The target is a pirin domain protein from Pseudomonadota, or possibly one domain of it.

Target sequence: MKARTVKTRIPGMPASDGAGVMLRRSIGSPALKNLDPFLMLDHFSSNDPDDYVAGFPDHPHRGFITFTYMLDGHMEHKDSMGNQGDLKSGGAQWMKAASGVIHSEMPRQTEGLMRGFQLWINLPAREKMTDPAYQEYGPGAFPEVHSAGTRVKVLMGEHGDARAPIEDPITQVHYLDVNLEPGAGFEHALPVGHNAFVYVYEGSVDIQGTALEQHQLAVLEHGDGVALKAGDHGARLVLVAGQPIGEPIVQYGPFVMNHREEIEQAFQDYQSGRLVRSKARMSGHA

Starting minibinder, 86 residues: KRKVYLVLSFEDGQMYAFEADEDVEDDSEDELFDLAKEEFKDFLGDDFDDFFGESDDELDEIFDGFEVKRTQFDGDVIITLRPRKR

Modelled complex:
């Protein structure tokens, strides 16, 4: 296996989104505008309710997938067509906004730790105007692979023989939550052409001679897989990889299309109440 | 080590964040808006002209309706430029 080296490291940049939710944005910042097929990675983490109780009131999306993973806490989501659900600690939602969704994501807690990620995954042009859909799973639905000093939760794709329940034939994403004891090693095979990144949310790792610290993101060179080792205090990280789409990206806020006229159409549709064309289909395991 | 971040948040849900020099915390509102405009134009590059045309007039008019909010996050300073609430 040719282990991937680090191409570049960037910070998770503190910011505020929604009605004032505090977070760290890595992909989608000046340091890295996108990493095909990934458009954005937000890491929210606080035990101060003032950092999260504002939530994400009604907002639109078109042209891509959001993937929300809750490490700790409880969020309720609702959309404009009557879909509703809850994301609790260890659960995740895959939402293909595609042709259009208007939804909210609001905390169902007023105190305690809230911690998780929102990942935006682009869609190819042929899928950007298809019907929206949700896949949601609770904490027990995602397989975990245990070995000496490691614990790997498979959120999308696979790890060894373990397979995530979320079906995504379009983007071929691997998304792992990796927990390492001090000095523990971790390996994961990837398709050689997938773009990949690692984001450390606790502790630190060494990736083929390059240190990656807490709240840093490493973009990986291409190769057969990832091999890394936790630092002296262990590590918690996400490893994400996906097949590049190789198509033009035009992004303006909550809309990501291929050409500017499609963005103009999205604004017109939103302003006229025509953004949401169909009720998203819900699937998964509550 | 304390850092300063400048955040530009639009009414349509767009958000942009930039790392700023420590002394920006003491800047006037006019100085903060000038800096945000520079960072935003640099971030968008050629796309800025596509969305805002050849001049800053549209963006300057939008900023007339904005306020400045200062907060702290993990010991860092966040300066948010956002629309005033009604």
């Amino acid at each position: 296996m040719k282990a991937r080296t680090v191409k570049t490291r960037i910070p998770g940049m503190p910011a505020s989104d929604g009605a004032g939710v505090m977070l760290r944005r890595s992909i989608g910042s000046p340091a890295l505008k996108n990493l095909d097929p990934f458009l954005m990675l937000d890491h929210f983490s606080s035990n101060d309710p003032d950092d999260y109780v504002a939530g994400f009131p009604d907002h639109p999306h078109r042209g891509f997938i959001t993937f929300t993973y809750m490490l700790d806490g409880h969020m309720e989501h609702k959309d404009s067509m009557g879909n509703q659900g809850d994301l609790k600690s260890g659960g995740a939602q895959w939402m293909k906004a595609a042709s259009g969704v208007i939804h909210s994501e609001m905390p169902r807690q007023t105190e305690g730790l809230m911690r998780g990620f929102q990942l935006w995954i682009n869609l190819p042009a042929r899928e950007k105007m298809t019907d929206p859909a949700y896949q949601e799973y609770g904490p027990g639905a995602f397989p975990e692979v245990h070995s000496a000093g490691t614990r790997v939760k498979v959120l999308m794709g696979e790890h060894g023989d373990a397979r995530a329940p979320i079906e995504d034939p379009i983007t071929q994403v691997h998304y792992l939550d990796v927990n390492l004891e001090p000095g523990a090693g971790f390996e994961h095979a990837l398709p050689v052409g997938h773009n990949a990144f690692v984001y450390v949310y606790e502790g630190s790792v060494d990736i083929q001679g390059t240190a990656l610290e807490q709240h840093q993101l490493a973009v990986l060179e291409h190769g057969d897989g990832v091999a890394l080792k936790a630092g002296d205090h262990g590590a918690r990280l996400v490893l994400v990889a996906g097949q590049p789409i190789g198509e033009p990206i035009v992004q303006y806020g909550p809309f990501v299309m291929n050409h500017r006229e499609e963005i103009e159409q999205a604004f017109q549709d939103y302003q006229s109440g025509r953004l949401v064309r169909s009720k998203a289909r819900m699937s998964g395991h509550a | 080590k304390r850092k300063v971040y400048l955040v530009l948040s639009f009414e349509d849900g767009q958000m942009y964040a930039f790392e700023a020099d420590e002394d920006v915390e003491d800047d006037s509102e006019d100085e903060l808006f000038d800096l945000a405009k520079e960072e935003f134009k640099d971030f968008l590059g050629d796309d800025f002209d596509d969305f805002f045309g050849e001049s800053d007039d549209e963006l300057d008019e939008i900023f007339d309706g904005f306020e400045v909010k200062r907060t702290q996050f993990d010991g860092d300073v966040i300066i948010t430029l956002r629309p005033r609430k009604r």

Every structure and binding outcome here is a computational prediction, not a measurement.

## Variant 1: Phe43→Tyr + Phe52→Tyr

Binder Phe43, in helix 2, rests against target Ser29, Pro30 and Lys33, with a backbone hydrogen bond to Lys33. Binder Phe52, in helix 3, grazes target Tyr252. Taken together, the edits are predicted to help binding and are carried forward.

Tyr43 keeps the old contacts and adds a hydrogen bond to the target's Gly28 backbone. Binder Tyr52 packs against target Tyr252 and hydrogen-bonds to it. The hydroxyls probably add polar contacts without sacrificing ring packing, though neither edit can be credited alone.

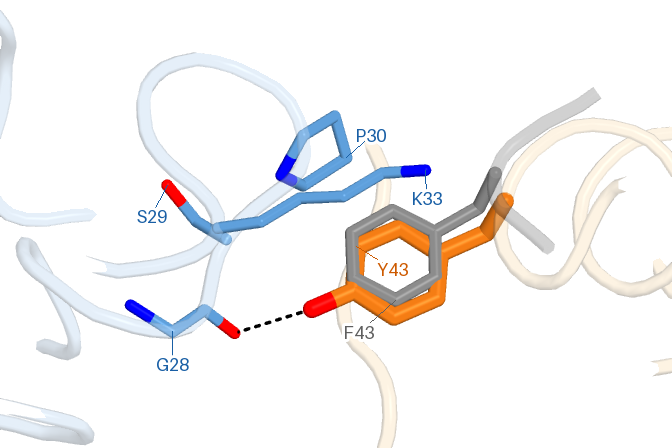
Phe43→Tyr, with the old side chain gray, the new one orange, and target Gly28, Ser29, Pro30 and Lys33 blue. In every panel, a dashed line is a polar contact in that particular model; the discussion ignores those that don't recur across predictions.

## Variant 2: Phe18→Gln

Binder Phe18, in strand 2, lies against target Pro30. Placed in the best design so far, the edit shifts predicted binding sharply for the worse and is dropped.

Gln18 leaves that proline and only brushes target Met13. New packing elsewhere, on target Ser16, Met22 and Glu264, does not compensate. An aromatic face suits a proline ring, and a flexible amide is probably a poor substitute.

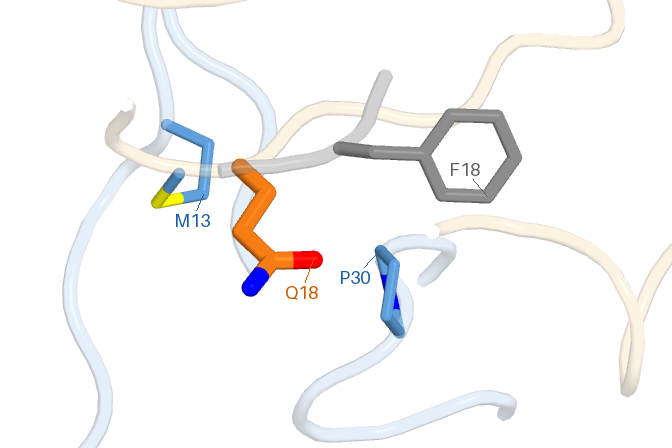
Phe18→Gln, with target Met13 and Pro30.

## Variant 3: Tyr5→Trp + Thr71→Asn

Binder Tyr5, in strand 1, sits on target Met13 and Pro14, while binder Thr71, in strand 3, skims target Met22. The computed verdict: probably a far worse binder, not kept.

The prediction cannot place this binder reliably, so there are no new contacts to read. Tryptophan may be too bulky here, but the asparagine could also be responsible.

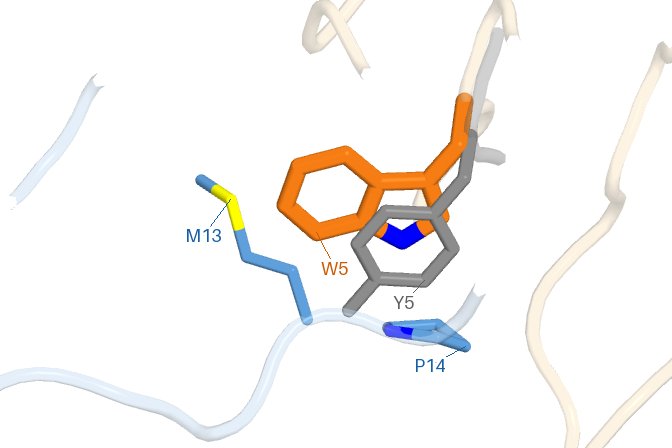
Tyr5→Trp, with target Met13 and Pro14.

## Variant 4: Ala17→Pro

Binder Ala17, in strand 2, has only faint contact with target Met13, Pro14, Ala15 and Pro30. The edit strengthens predicted binding and is kept.

Pro17 settles against target Met13 and Ala15. Binder Ser9 also reaches target Asp17, and binder Met15 reaches target Leu23. The ring probably fills space that alanine leaves open, and may steady the local backbone.

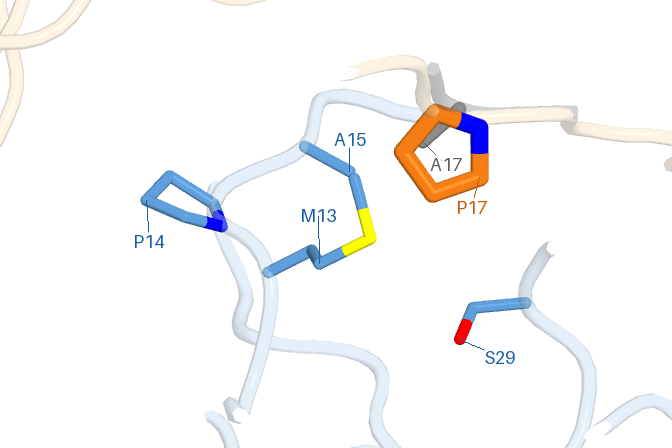
Ala17→Pro, with target Met13, Pro14, Ala15 and Ser29.

## Variant 5: Glu19→Asn + Asp76→Lys

Binder Glu19, in strand 2, grazes target Met13, and binder Asp76, in strand 4, grazes target Pro14. This pair is predicted to hurt binding badly and is dropped.

Both new residues remain marginal, and binder Ser9 loses contact with target Asp17. The contacts hardly explain so large a loss. The shift toward positive charge is one possible cause.

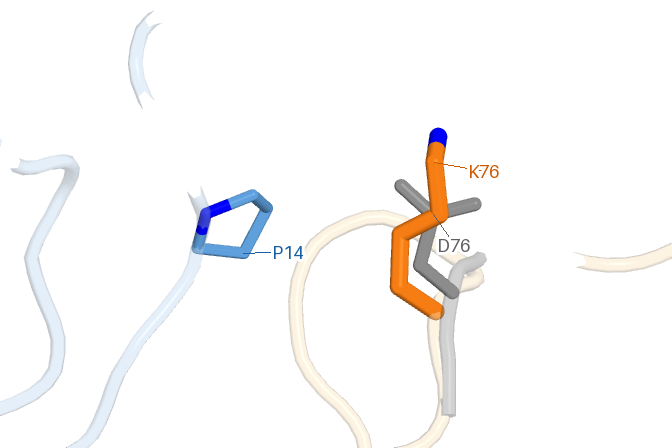
Asp76→Lys, with target Pro14.

## Variant 6: Val7→Ser + Gln14→Ser

Binder Val7, in strand 1, contacts target Ala15. Binder Gln14, in strand 2, lies against target Tyr252 and Gly253. Added to the best design so far, the edits shift modelled binding favorably, and both are carried forward.

Ser7 packs against target Ser16 and hydrogen-bonds to its backbone, while binder Ser14 stays on target Gly253. Binder Tyr16 gains a hydrogen bond to that glycine's backbone, and binder Asp12 and Pro17 reach target Pro254 and Ser29, respectively. The contacts that binder Ser9 and Met15 gained in variant 4 disappear. Smaller polar side chains may let these strands approach the target's backbone, although each edit's share is unknown.

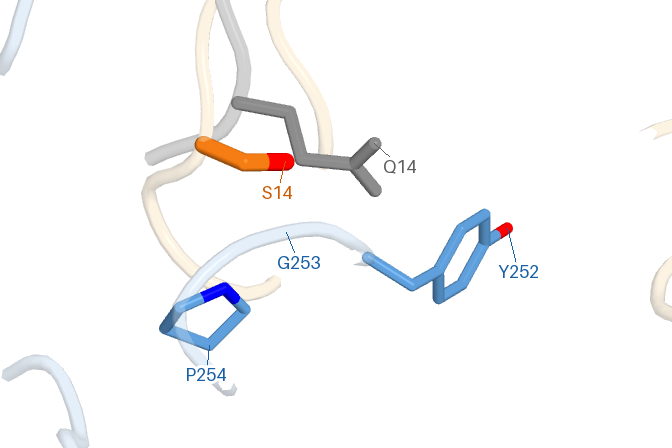
Gln14→Ser, with target Tyr252, Gly253 and Pro254.

## Variant 7: Val24→Ala + Ser55→Asp

Binder Val24, in helix 1, and Ser55, in a loop, have no consistent contact with the target. The prediction: probably a neutral change, not kept.

Neither replacement engages the target, which likely explains the indifference.

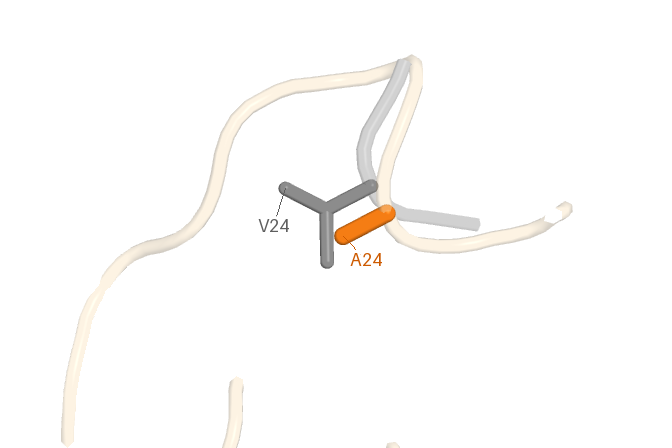
Val24→Ala, with no target residue near enough to draw.

## Variant 8: Met15→Leu + Asp50→Ala

Binder Met15, in strand 2, covers target Ala15, Ser16 and Asp17 and makes a backbone hydrogen bond to target Arg25. Binder Asp50, in helix 3, contacts target Arg260. The edits leave predicted binding about unchanged and are not adopted.

Leu15 keeps the backbone bond and trades packing on target Ala15 for Leu23 and Arg25. Binder Ala50 still touches target Arg260. Gains and losses elsewhere may cancel, and the acid at binder position 50 appears dispensable.

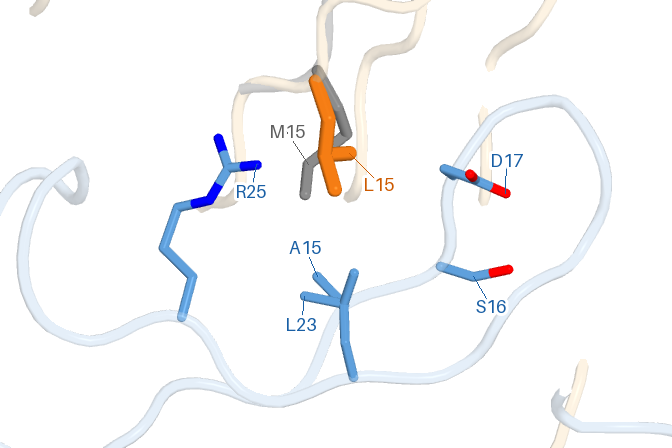
Met15→Leu, with target Ala15, Ser16, Asp17, Leu23 and Arg25.

## Variant 9: Ser7→Leu + Asp12→Glu

Binder Ser7 hydrogen-bonds to the target's Ser16 backbone, and binder Asp12, in a loop, rests on target Pro254. In the best design so far, these edits shift predicted binding very unfavorably and are dropped.

Leu7 packs against target Ala15 and Ser16, but its side chain cannot make the hydrogen bond. Binder Glu12 keeps target Pro254 and reaches Phe267. Added bulk and the missing bond at position 7 may outweigh the extra packing, though the glutamate could contribute to the loss.

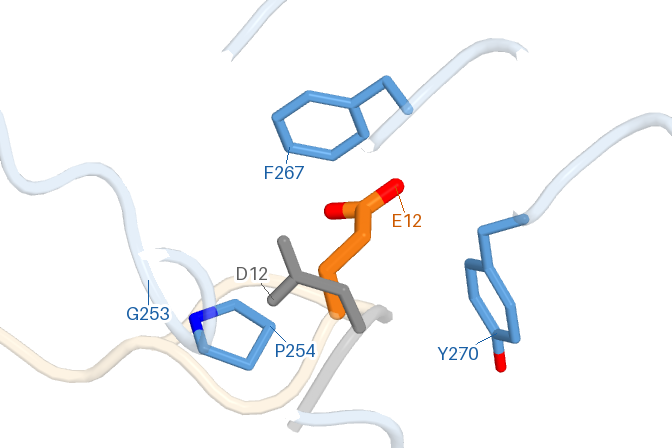
Asp12→Glu, with target Gly253, Pro254, Phe267 and Tyr270.

## Variant 10: Glu58→Lys

Binder Glu58, in helix 4, makes no lasting target contact. The computed verdict: probably neutral, not kept.

Lys58 makes none either, so the charge reversal probably lies too far from the interface to matter.

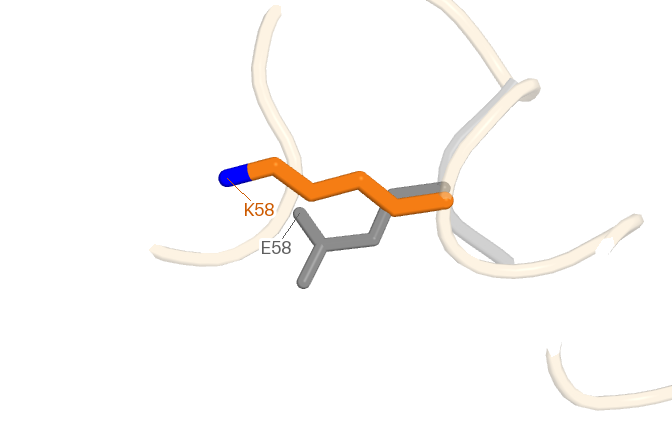
Glu58→Lys, with no target residue near enough to draw.

## Variant 11: Phe10→Tyr

Binder Phe10, in strand 1, does not consistently touch the target. The edit greatly weakens predicted binding and is dropped.

Tyr10 reaches target Tyr252, but binder Ser7 and Tyr16 lose their hydrogen bonds to the target's backbone, and binder Ser14 leaves target Gly253. Accommodating the hydroxyl probably displaces the strands, at a cost that new packing cannot repay.

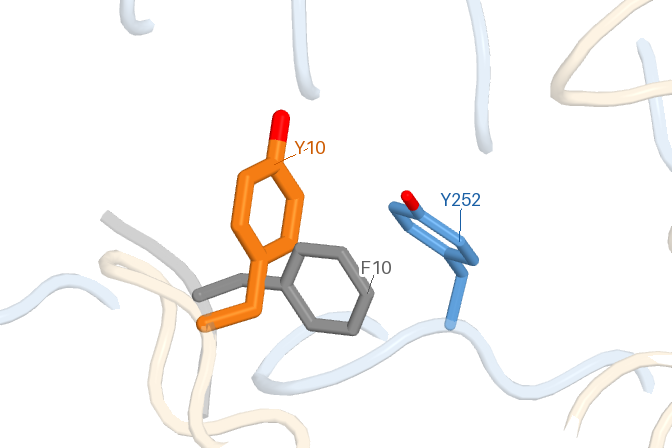
Phe10→Tyr, with target Tyr252.

## Variant 12: Thr71→Val

Binder Thr71, in strand 3, now rests on target Met22. This edit is not expected to change binding appreciably, and threonine stays.

Val71 keeps the contact, while nearby packing shifts from target Leu23 toward Pro14 and Met22. The two side chains have similar shapes, suggesting that the hydroxyl matters little.

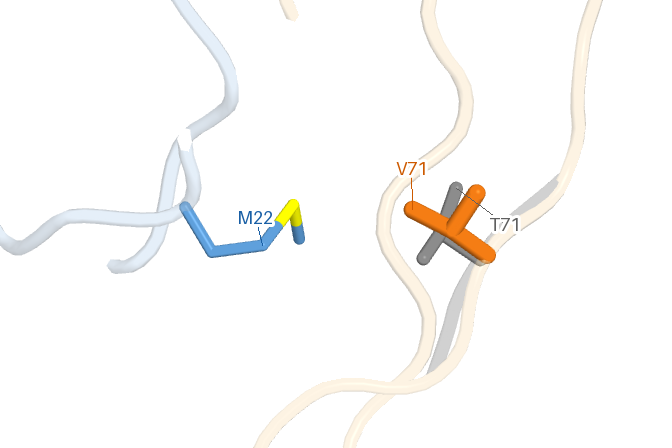
Thr71→Val, with target Met22.

## Variant 13: Met15→Leu

Binder Met15, which lies across target Ala15, Ser16 and Asp17, is now edited alone. Placed in the best design so far, leucine leaves predicted binding about where it was and is not adopted.

Leu15 again trades target Ala15 for Leu23 and Arg25 and retains the backbone bond to Arg25. Either hydrophobic side chain seems adequate. Comparison with variant 8 suggests that Asp50→Ala is also roughly neutral.

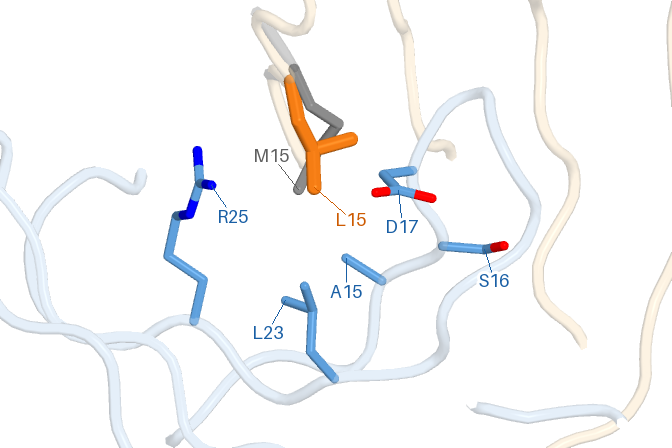
Met15→Leu, with target Ala15, Ser16, Asp17, Leu23 and Arg25.

## Variant 14: Asp57→Glu

Binder Asp57, in helix 4, has no regular partner on the target. The prediction: probably a neutral change, not kept.

Glu57 preserves the charge and also stays off the interface, which likely accounts for the result.

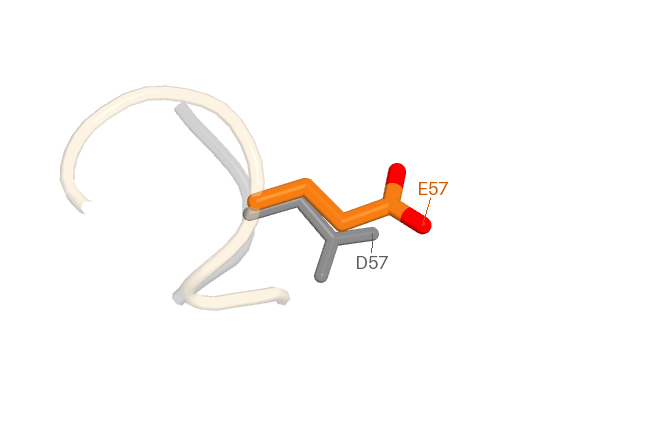
Asp57→Glu, with no target residue near enough to draw.

## Variant 15: Tyr16→Phe + Leu44→Phe

Binder Tyr16, in strand 2, hydrogen-bonds to the target's Gly253 backbone. Binder Leu44, in helix 2, brushes target Tyr252. The edits weaken predicted binding and are dropped.

Phe16 loses the bond and any stable target contact, while Phe44 only grazes target Lys33 and Gln251. Binder Tyr52 also loses its hydrogen bond to target Tyr252, and binder Tyr43 leaves target Ser29. The missing hydroxyl, crowding at position 44, or both could be responsible.

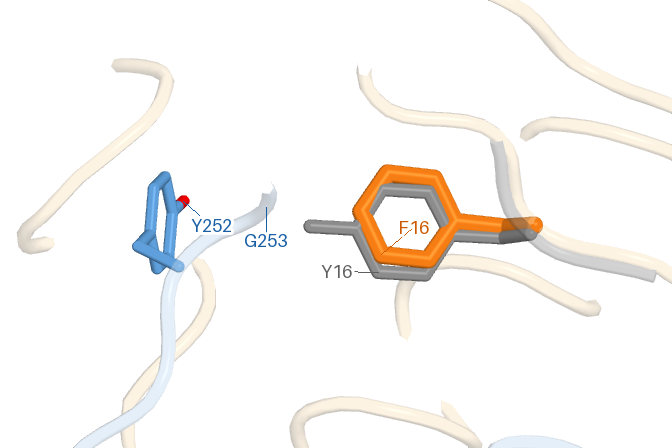
Tyr16→Phe, with target Tyr252 and Gly253.

## Variant 16: Gln72→Asn

Binder Gln72, in strand 3, makes no persistent target contact. Shortening it is predicted to make little difference to binding, and glutamine stays.

Asn72 likewise finds no partner, although binder Phe73 exchanges target Leu23 for Pro14. The amide's length seems unimportant here.

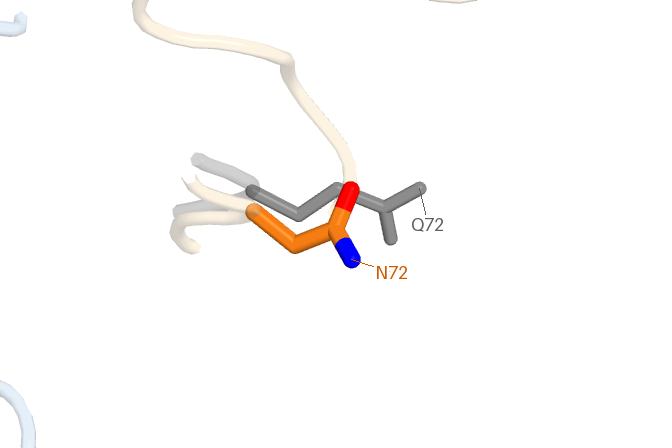
Gln72→Asn, with no target residue near enough to draw.

## Variant 17: Ser7→Glu + Leu44→Val

Binder Ser7 hydrogen-bonds to the target's Ser16 backbone, and binder Leu44 skims target Tyr252. Introduced into the best design so far, the edits shift modelled binding sharply for the worse and are dropped.

Glu7 hydrogen-bonds to both the backbone and side chain of target Ser16, while Val44 has no stable target contact. Binder Met15 loses target Ala15 and Asp17, and binder Pro17 loses target Arg25. As with leucine, a larger residue at position 7 may disturb the fit, even when it adds a hydrogen bond. The valine's role cannot be separated.

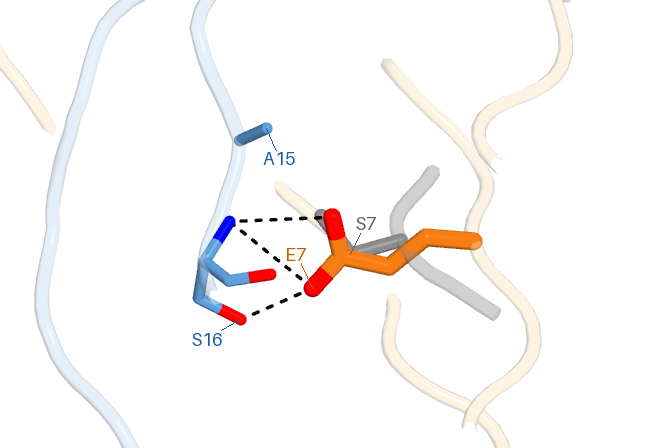
Ser7→Glu, with target Ala15 and Ser16.

## The final design

Variant 6 is the best overall and is predicted to bind far better than the starting design, with a confidently modelled interface. It carries Val7→Ser + Gln14→Ser + Ala17→Pro + Phe43→Tyr + Phe52→Tyr.

Final sequence: KRKVYLSLSFEDGSMYPFEADEDVEDDSEDELFDLAKEEFKDYLGDDFDDFYGESDDELDEIFDGFEVKRTQFDGDVIITLRPRKR

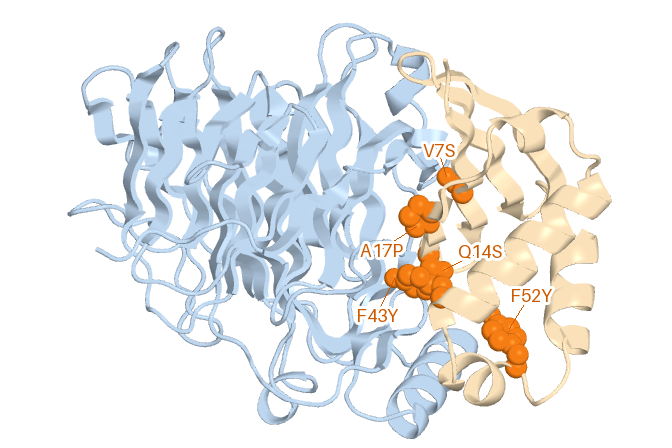
The final complex, with the target pale blue, the binder pale orange, and side chains that differ from the start as orange spheres.

## What this target wants

The predictions favor rings against the target's Met13, Pro14 and Pro30. Binder Pro17 and Phe18 have the clearest support, from single edits, while Tyr5 and Tyr43 are supported only by paired ones. Binder position 15 accepts methionine or leucine, both keeping the backbone bond to target Arg25.

They also favor small polar residues at binder positions 7 and 14, beside target Ser16 and Gly253. Tyrosines at binder positions 16 and 52 supply hydrogen bonds to target Gly253 and Tyr252. These preferences are likewise inferred from paired edits.

Several unedited residues extend the interface. Binder Phe51 packs against target Tyr252 and Ile263, binder Phe73 and Ile78 cover the regions around target Met22 and Pro14, and binder Asp74 forms a salt bridge with target Arg24.

On the binder, the predictions argue against glutamine at 18, tyrosine at 10, probably larger side chains at 7, and the combinations Tyr5→Trp + Thr71→Asn, Glu19→Asn + Asp76→Lys and Tyr16→Phe + Leu44→Phe. Edits that stay clear of the target change little, and an added contact is no guarantee of better predicted binding, especially when it disturbs the fit of strands 1 and 2.